Designing a minibinder against a BspA family protein

The target is a BspA family leucine-rich repeat surface protein from Campylobacterales, possibly a single domain of it.

Target sequence: MKNTHKNTTKPHKYTPKTNEDLAKLAQDESIYLGDIDTSAITDMSWLFQGSERKDFSGIETWDTSSVTNMSGMFASAEFFNHPIGSWDTSSVKDMSWMFKDAISFNQPLDSWDVSSAESIVGMFWGATAFSQPLHSWDIRKDASRHSVFVRSGVSEYPKWIEA

Starting binder: MLLLILKAPNVTVYAKYEGKKVYAKVIDKDGNVIEEVYNAKAKRLIYQVAHKLLSKFLEGEFEEKVIEQ

Co-folded model of the target and the binder:
């Protein structure tokens, strides 16, 4: 018996293989981020560092399942405030500085699997708008976690910050 | 030339981009250089190099200063 519904996954316009190739596409504000196939990418570190991009539509559709490094990904991306709670973060080992000085960012991240993270140092450093609850995060005992919320909008630190 | 200084109580990271190279070092509170990195890549990587170095040694809050000429 044949399946009558249609599974139409159209090819993406762009299939970068490296962080540097992905960064060139990300820096081009005329490119819809949903046109990028990120499935081959393991390193998204510093991808939007200092970005002045205002429209991040489509980024929520990125396949992050192979990504191990998100360090500094949105550092100083002053206009970034797009929902990314749907991302598969289960392979990410480095989230240090990810939202450093991302002054507009305030989206829920409580659904993220952070159990593989080895460092979250300075993850929200200077993220003045960020005030989302993260008490549910299961952070490894050996993970580095200095200065996670310094100068952020978080007023009540999760208990795991002290481990 | 771009110079980035990340100053923490226990270490200071200096990173510069000059002559198409990124150079960075970590200095402890006694003035000893405890790690150095050379990278002949794009200017944007100065932040990645400097923060990676800081993350290895950071024991508190830090201050950041950027000097651009």

All structures and binding outcomes here are computed predictions, not measurements.

Q: Would Q48I/L54N/E59Q be predicted to make the starting binder hold the target more firmly?

A: No, far less firmly. Originally, helix residues Q48 and L54 rest against target W46 and W97 respectively, while loop residue E59 grazes target H146. The variant cannot be placed reliably, so its contacts are unknown. The starting design remains the baseline.

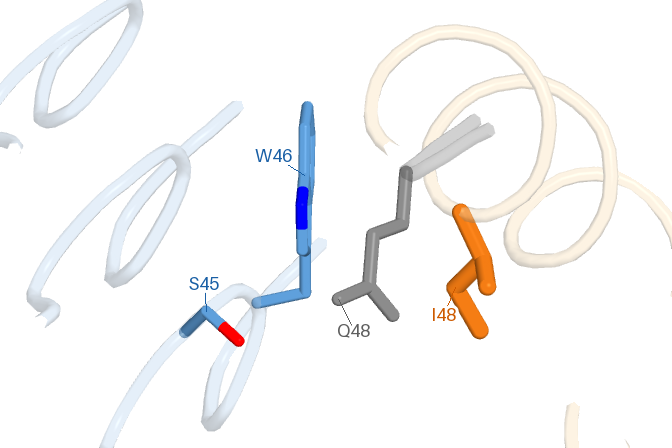
Q48I near target S45 and W46, with the old side chain gray, the new one orange and target residues blue. These views use one predicted model apiece and draw its polar contacts as dashes; a bond that most other predictions lack is treated as absent in the text.

Q: Is the Q48R/S55R/E64A variant predicted to be stronger or weaker than the baseline?

A: Weaker. In the baseline, Q48 touches target W46, helix residue S55 hydrogen-bonds to target W97, and strand residue E64 forms a salt bridge with target K100. Alanine cannot keep that bridge, but without a dependable pose the cause stays open.

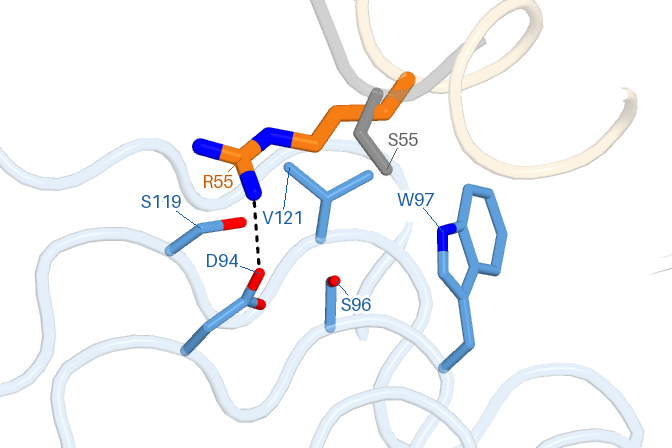
S55R near target D94, S96, W97, S119 and V121.

Q: Is binding predicted to improve with Q48E/S55A/G60L?

A: No, it is far worse. Alanine lacks the hydroxyl that S55 offers target W97, and leucine may restrict the loop where G60 makes a backbone hydrogen bond to target S147. Glutamate adds charge beside target W46. These are only possibilities, since the modelled pose is uncertain.

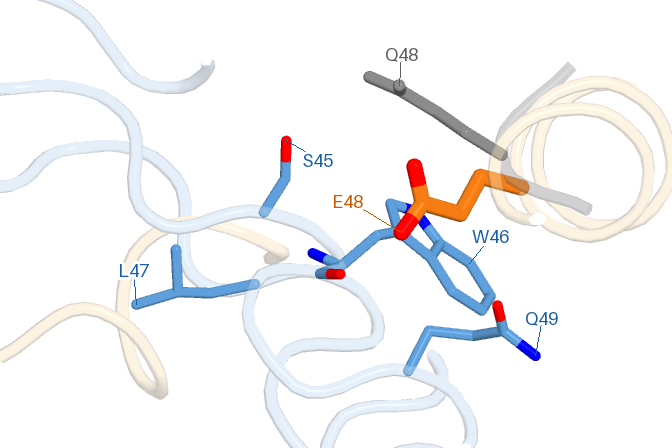
Q48E near target S45, W46, L47 and Q49, with the variant overlaid on the earlier pose.

Q: With A42S, would the predicted hold be firmer?

A: Yes, firmer. Loop residue A42 has no lasting contact, whereas serine hydrogen-bonds to target E20, probably helping anchor this end. Binder R44 also gains a hydrogen bond to the backbone of target W46, and binder E61 a salt bridge with target R151, though binder L58 leaves target H146. This variant becomes the baseline.

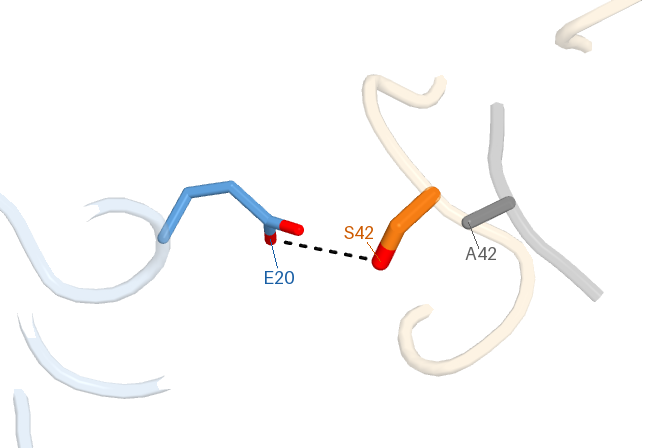
A42S beside target E20.

Q: Which describes Y47S/E64I in the predictions, a stronger binder or a weaker one?

A: A much weaker one. Helix residue Y47 lies against target W46 and Q49, while serine keeps only a hydrogen bond to Q49. I64 trades the bridge to target K100 for packing against target W97 and W125. Binder R44 and E61 also lose salt bridges, and the new contacts apparently do not compensate.

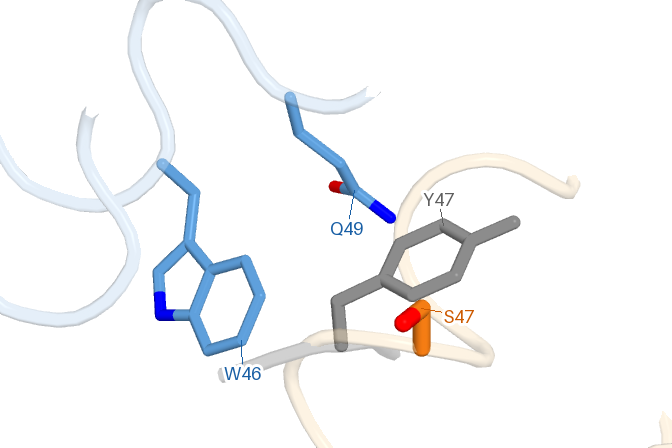
Y47S beside target W46 and Q49.

Q: Does the modelled binder do better with F62L?

A: No, worse. Loop residue F62 nestles against target W97, K100 and W125. Leucine retains the tryptophans but misses K100, and binder E61 slips off target V150. The broad aromatic ring seems to fill this spot better.

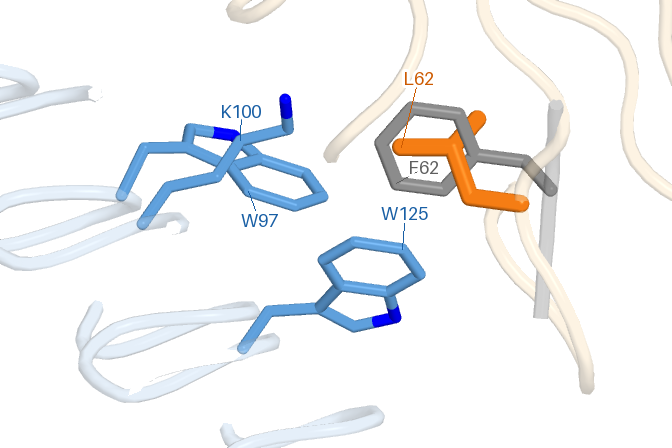
F62L among target W97, K100 and W125.

Q: Would K20E/L45R/E61D be expected to tighten the hold?

A: Yes. Binder positions 20 and 45 make no persistent contact before or after. Loop residue D61 keeps glutamate's contact with target V150 and bridge to target R151, and now also touches and hydrogen-bonds to target W125. The shorter acid may fit better, although the gain belongs to the changes jointly. All are carried into the baseline.

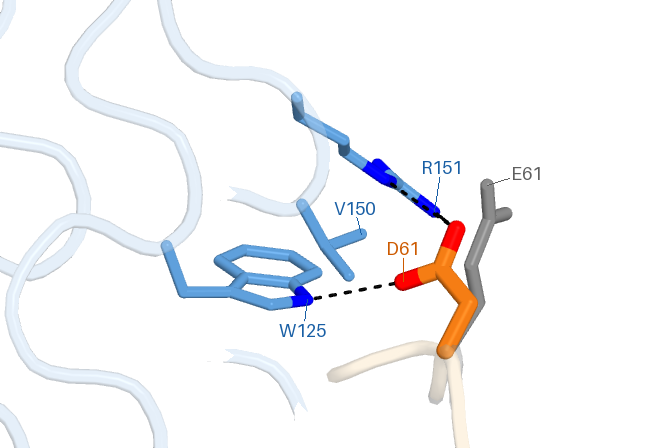
E61D beside target W125, V150 and R151.

Q: Is the K41P variant a stronger or a weaker binder in the model?

A: Neither; it is about equivalent. Loop residue K41 leans on target E20, and proline does not. Binder S42 loses its hydrogen bond to that glutamate while binder R45 gains a salt bridge to it, perhaps an even trade. The baseline is unchanged.

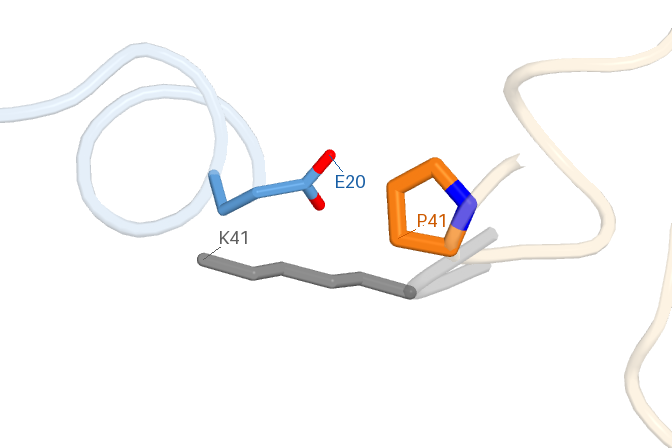
K41P near target E20.

Q: Does Q48H give better predicted binding?

A: No, worse. In this baseline, Q48 both touches target W46 and hydrogen-bonds to target S45. Histidine keeps only the W46 contact, suggesting that its rigid ring suits the site less well than a flexible amide.

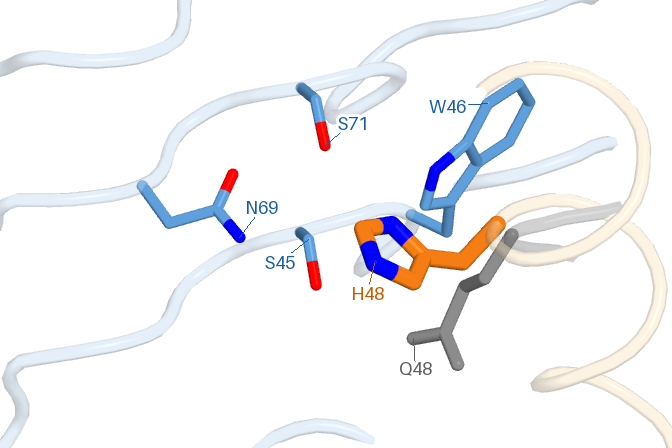
Q48H near target S45, W46, N69 and S71.

Q: Would the modelled grip be firmer with I34K/K41P?

A: Yes, firmer. Strand position 34 stays clear of the target with either residue. This time P41 keeps lysine's contact with target E20, and binder R45 bridges to that glutamate without S42 letting go. Since K41P alone makes little difference, I34K appears to matter, though its contacts do not explain how. Both changes join the baseline.

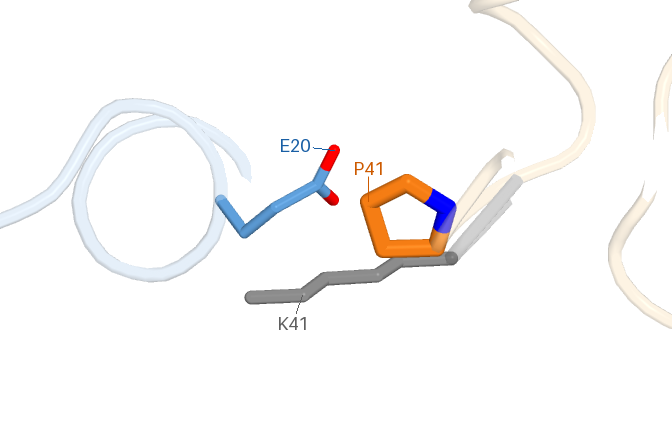
K41P beside target E20.

Q: Is R45E/Q48E/D61E expected to make a stronger binder or a weaker one?

A: A far weaker one. Helix residue R45 engages target N19 and E20, but glutamate holds neither. E48 finds hydrogen bonds to target W46, N69 and S71, yet sits near the like charge of target D94. E61 keeps target V150 while losing W125 and R151. Repulsion from the target's acidic residues may contribute.

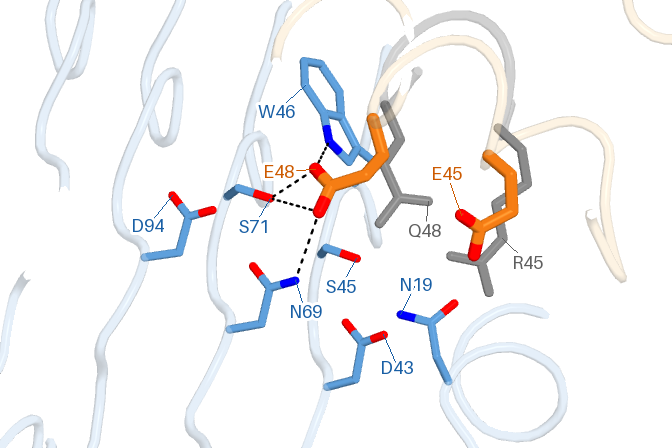
Q48E and R45E near target N19, D43, S45, W46, N69, S71 and D94.

Q: Is the target predicted to be bound better with R44P/E59A/F62K?

A: No, far worse. Helix residue R44 bonds to target N19, E20 and the backbone of S45 and W46, which proline's side chain cannot do. Lysine removes the F62 ring from beside target W97 and W125, while E59 only brushes target S147. No trustworthy pose emerges to tell these effects apart.

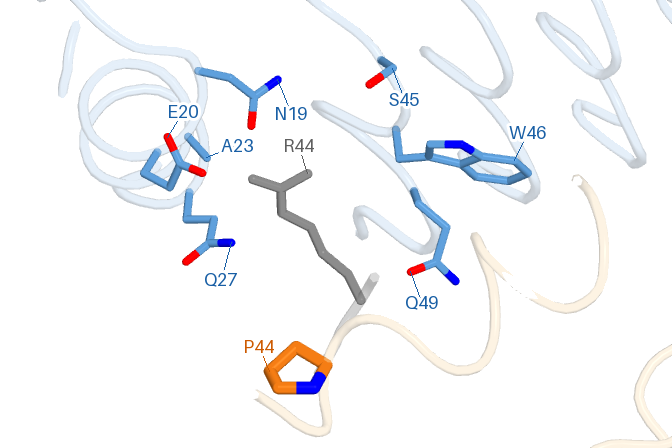
R44P near target N19, E20, A23, Q27, S45, W46 and Q49.

Q: Had the changes been R45A/S55D/G60S, would the predicted hold be firmer?

A: No, much less firm. A45 gives up target N19 and E20. D55 keeps the hydrogen bond to target W97 and presses against it and V121, while S60 preserves the backbone bond to target S147. Losing the arginine or putting a charge against nonpolar groups could be costly.

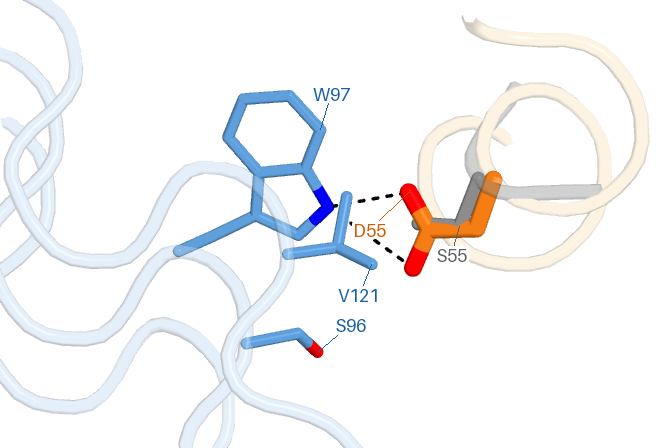
S55D beside target S96, W97 and V121.

Q: Does R45I/E59M/E64K come out stronger or weaker in the predictions?

A: Far weaker. M59 reaches target V121 and S144, but I45 loses target N19 and E20, and K64 loses target K100, which now shares its charge. The binder shifts, and its P41, S42 and R44 also give up contacts with target E20. Methionine's added packing seems too little to offset this.

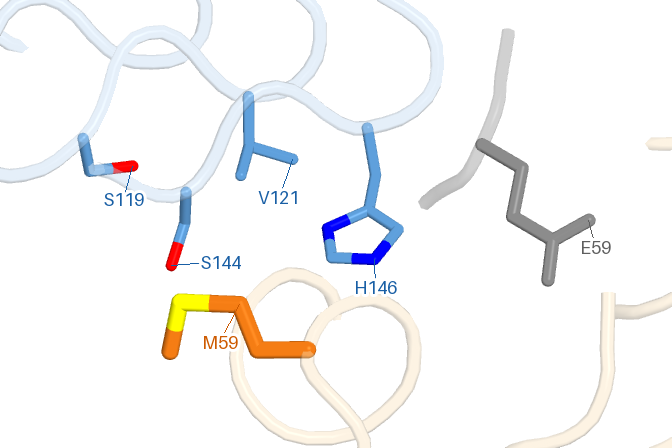
E59M near target S119, V121, S144 and H146, with the old binder overlaid on the new pose.

Q: Does computed binding improve with R45K/E59Q?

A: No, it is about the same. Q59 remains peripheral, skimming target H146 and S147. K45 drops the bonds to target N19 and E20, and binder Q48 loses its bond to target S45, so these look dispensable here. Retaining positive charge near target E20 may be enough. The baseline keeps R45 and E59.

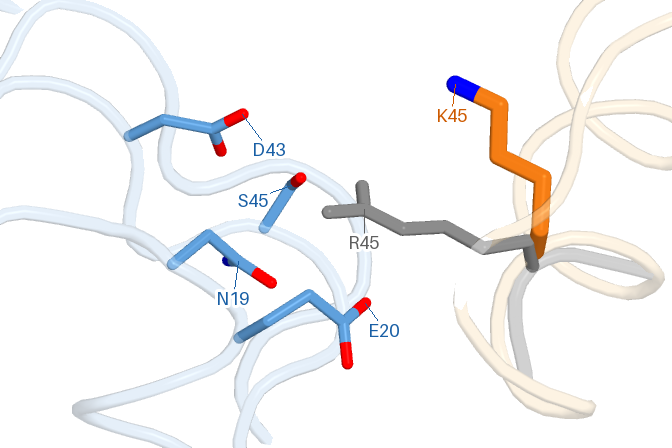
R45K near target N19, E20, D43 and S45.

Q: Would G60K/E64K be predicted to secure the target more firmly?

A: No, far less firmly. K60 loses glycine's backbone bond to target S147, and K64 loses the bridge to target K100, with neither finding a stable partner. Relieving the like-charge pairing of binder E64 with target D101 apparently cannot make up for the losses.

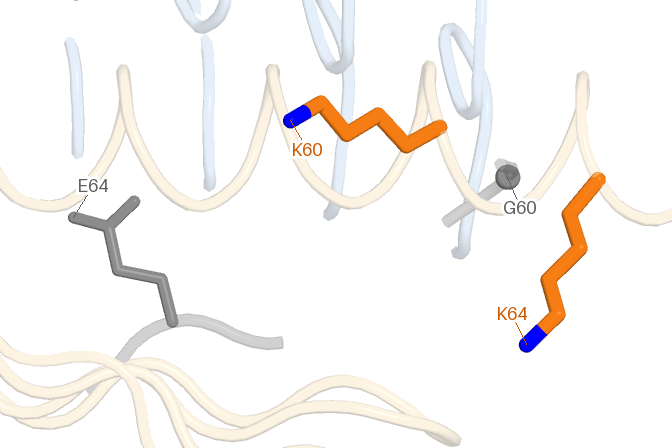
E64K and G60K, with the old binder overlaid on the new pose and no target residue close enough to draw.

Q: Which better describes Y47L/L54V/F62E as modelled, stronger or weaker?

A: Much weaker. L47 still meets target W46 and Q49, and V54 still meets target W97. E62, however, abandons target W97, K100, W125 and R151 and only grazes H146, and the binder moves. Losing the ring is a plausible cause, consistent with F62L, but the smaller helix residues may contribute.

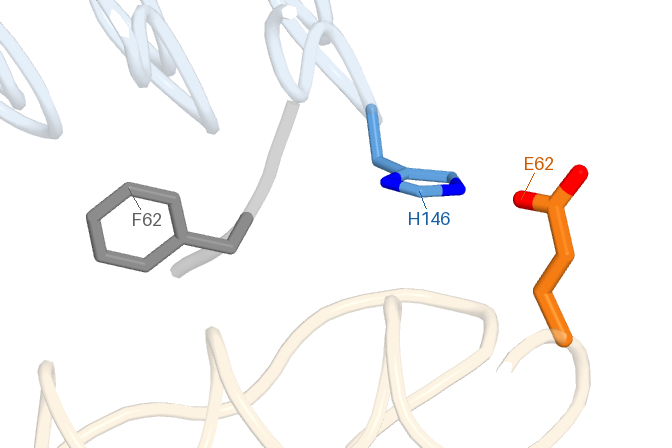
F62E near target H146, with the old binder overlaid on the new pose.

Q: Is predicted binding better with Q48R?

A: No, far worse. Arginine keeps touching target W46 and exchanges the hydrogen bond to target S45 for a salt bridge with target D43. Meanwhile, binder S42 and S55 lose their hydrogen bonds to target E20 and W97. Accommodating the longer side chain may unsettle the wider interface.

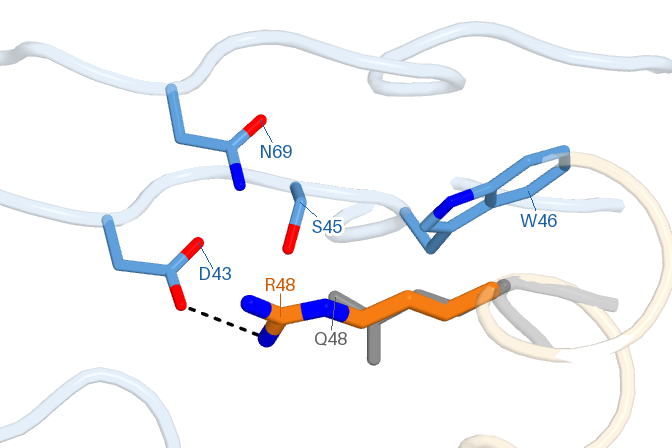
Q48R near target D43, S45, W46 and N69.

The best design overall carries K20E/I34K/K41P/A42S/L45R/E61D. It is predicted to bind far better than the start, and its interface is modelled with confidence.

Final binder: MLLLILKAPNVTVYAKYEGEKVYAKVIDKDGNVKEEVYNAPSKRRIYQVAHKLLSKFLEGDFEEKVIEQ

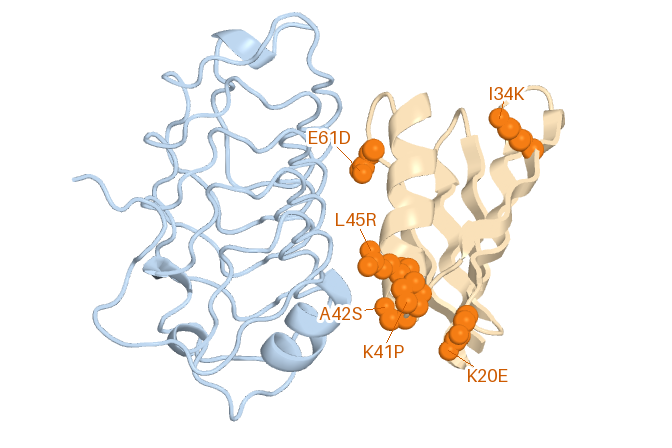
The final complex, with the target pale blue, the binder pale orange and side chains that differ from the start as orange spheres.

The predictions favor a binder that covers the target's exposed tryptophans. Binder Y47, Q48 and H51 lie against target W46, while binder H51, L54, S55 and L58 meet target W97, and binder F62 spans target W97, K100 and W125. Single changes support a neutral amide at 48 over histidine or arginine, and an aromatic ring at 62 over leucine.

Around this core, the predictions favor complementary polar groups. Target E20 is served by a small hydrogen-bond donor at binder position 42 and positive side chains at 44 and 45, with proline alongside at 41. At the other end, G60 offers its backbone to target S147, the short acid D61 meets target W125 and R151, and binder E63 and E64 pair with target R151 and K100 respectively.

The models argue against acids at binder positions 45, 48 and 55, a charge at 62, lysine at 64, and shrinking Y47 or replacing G60. Those warnings come from combined changes, so each is less certain than the preferences for Q48 and F62.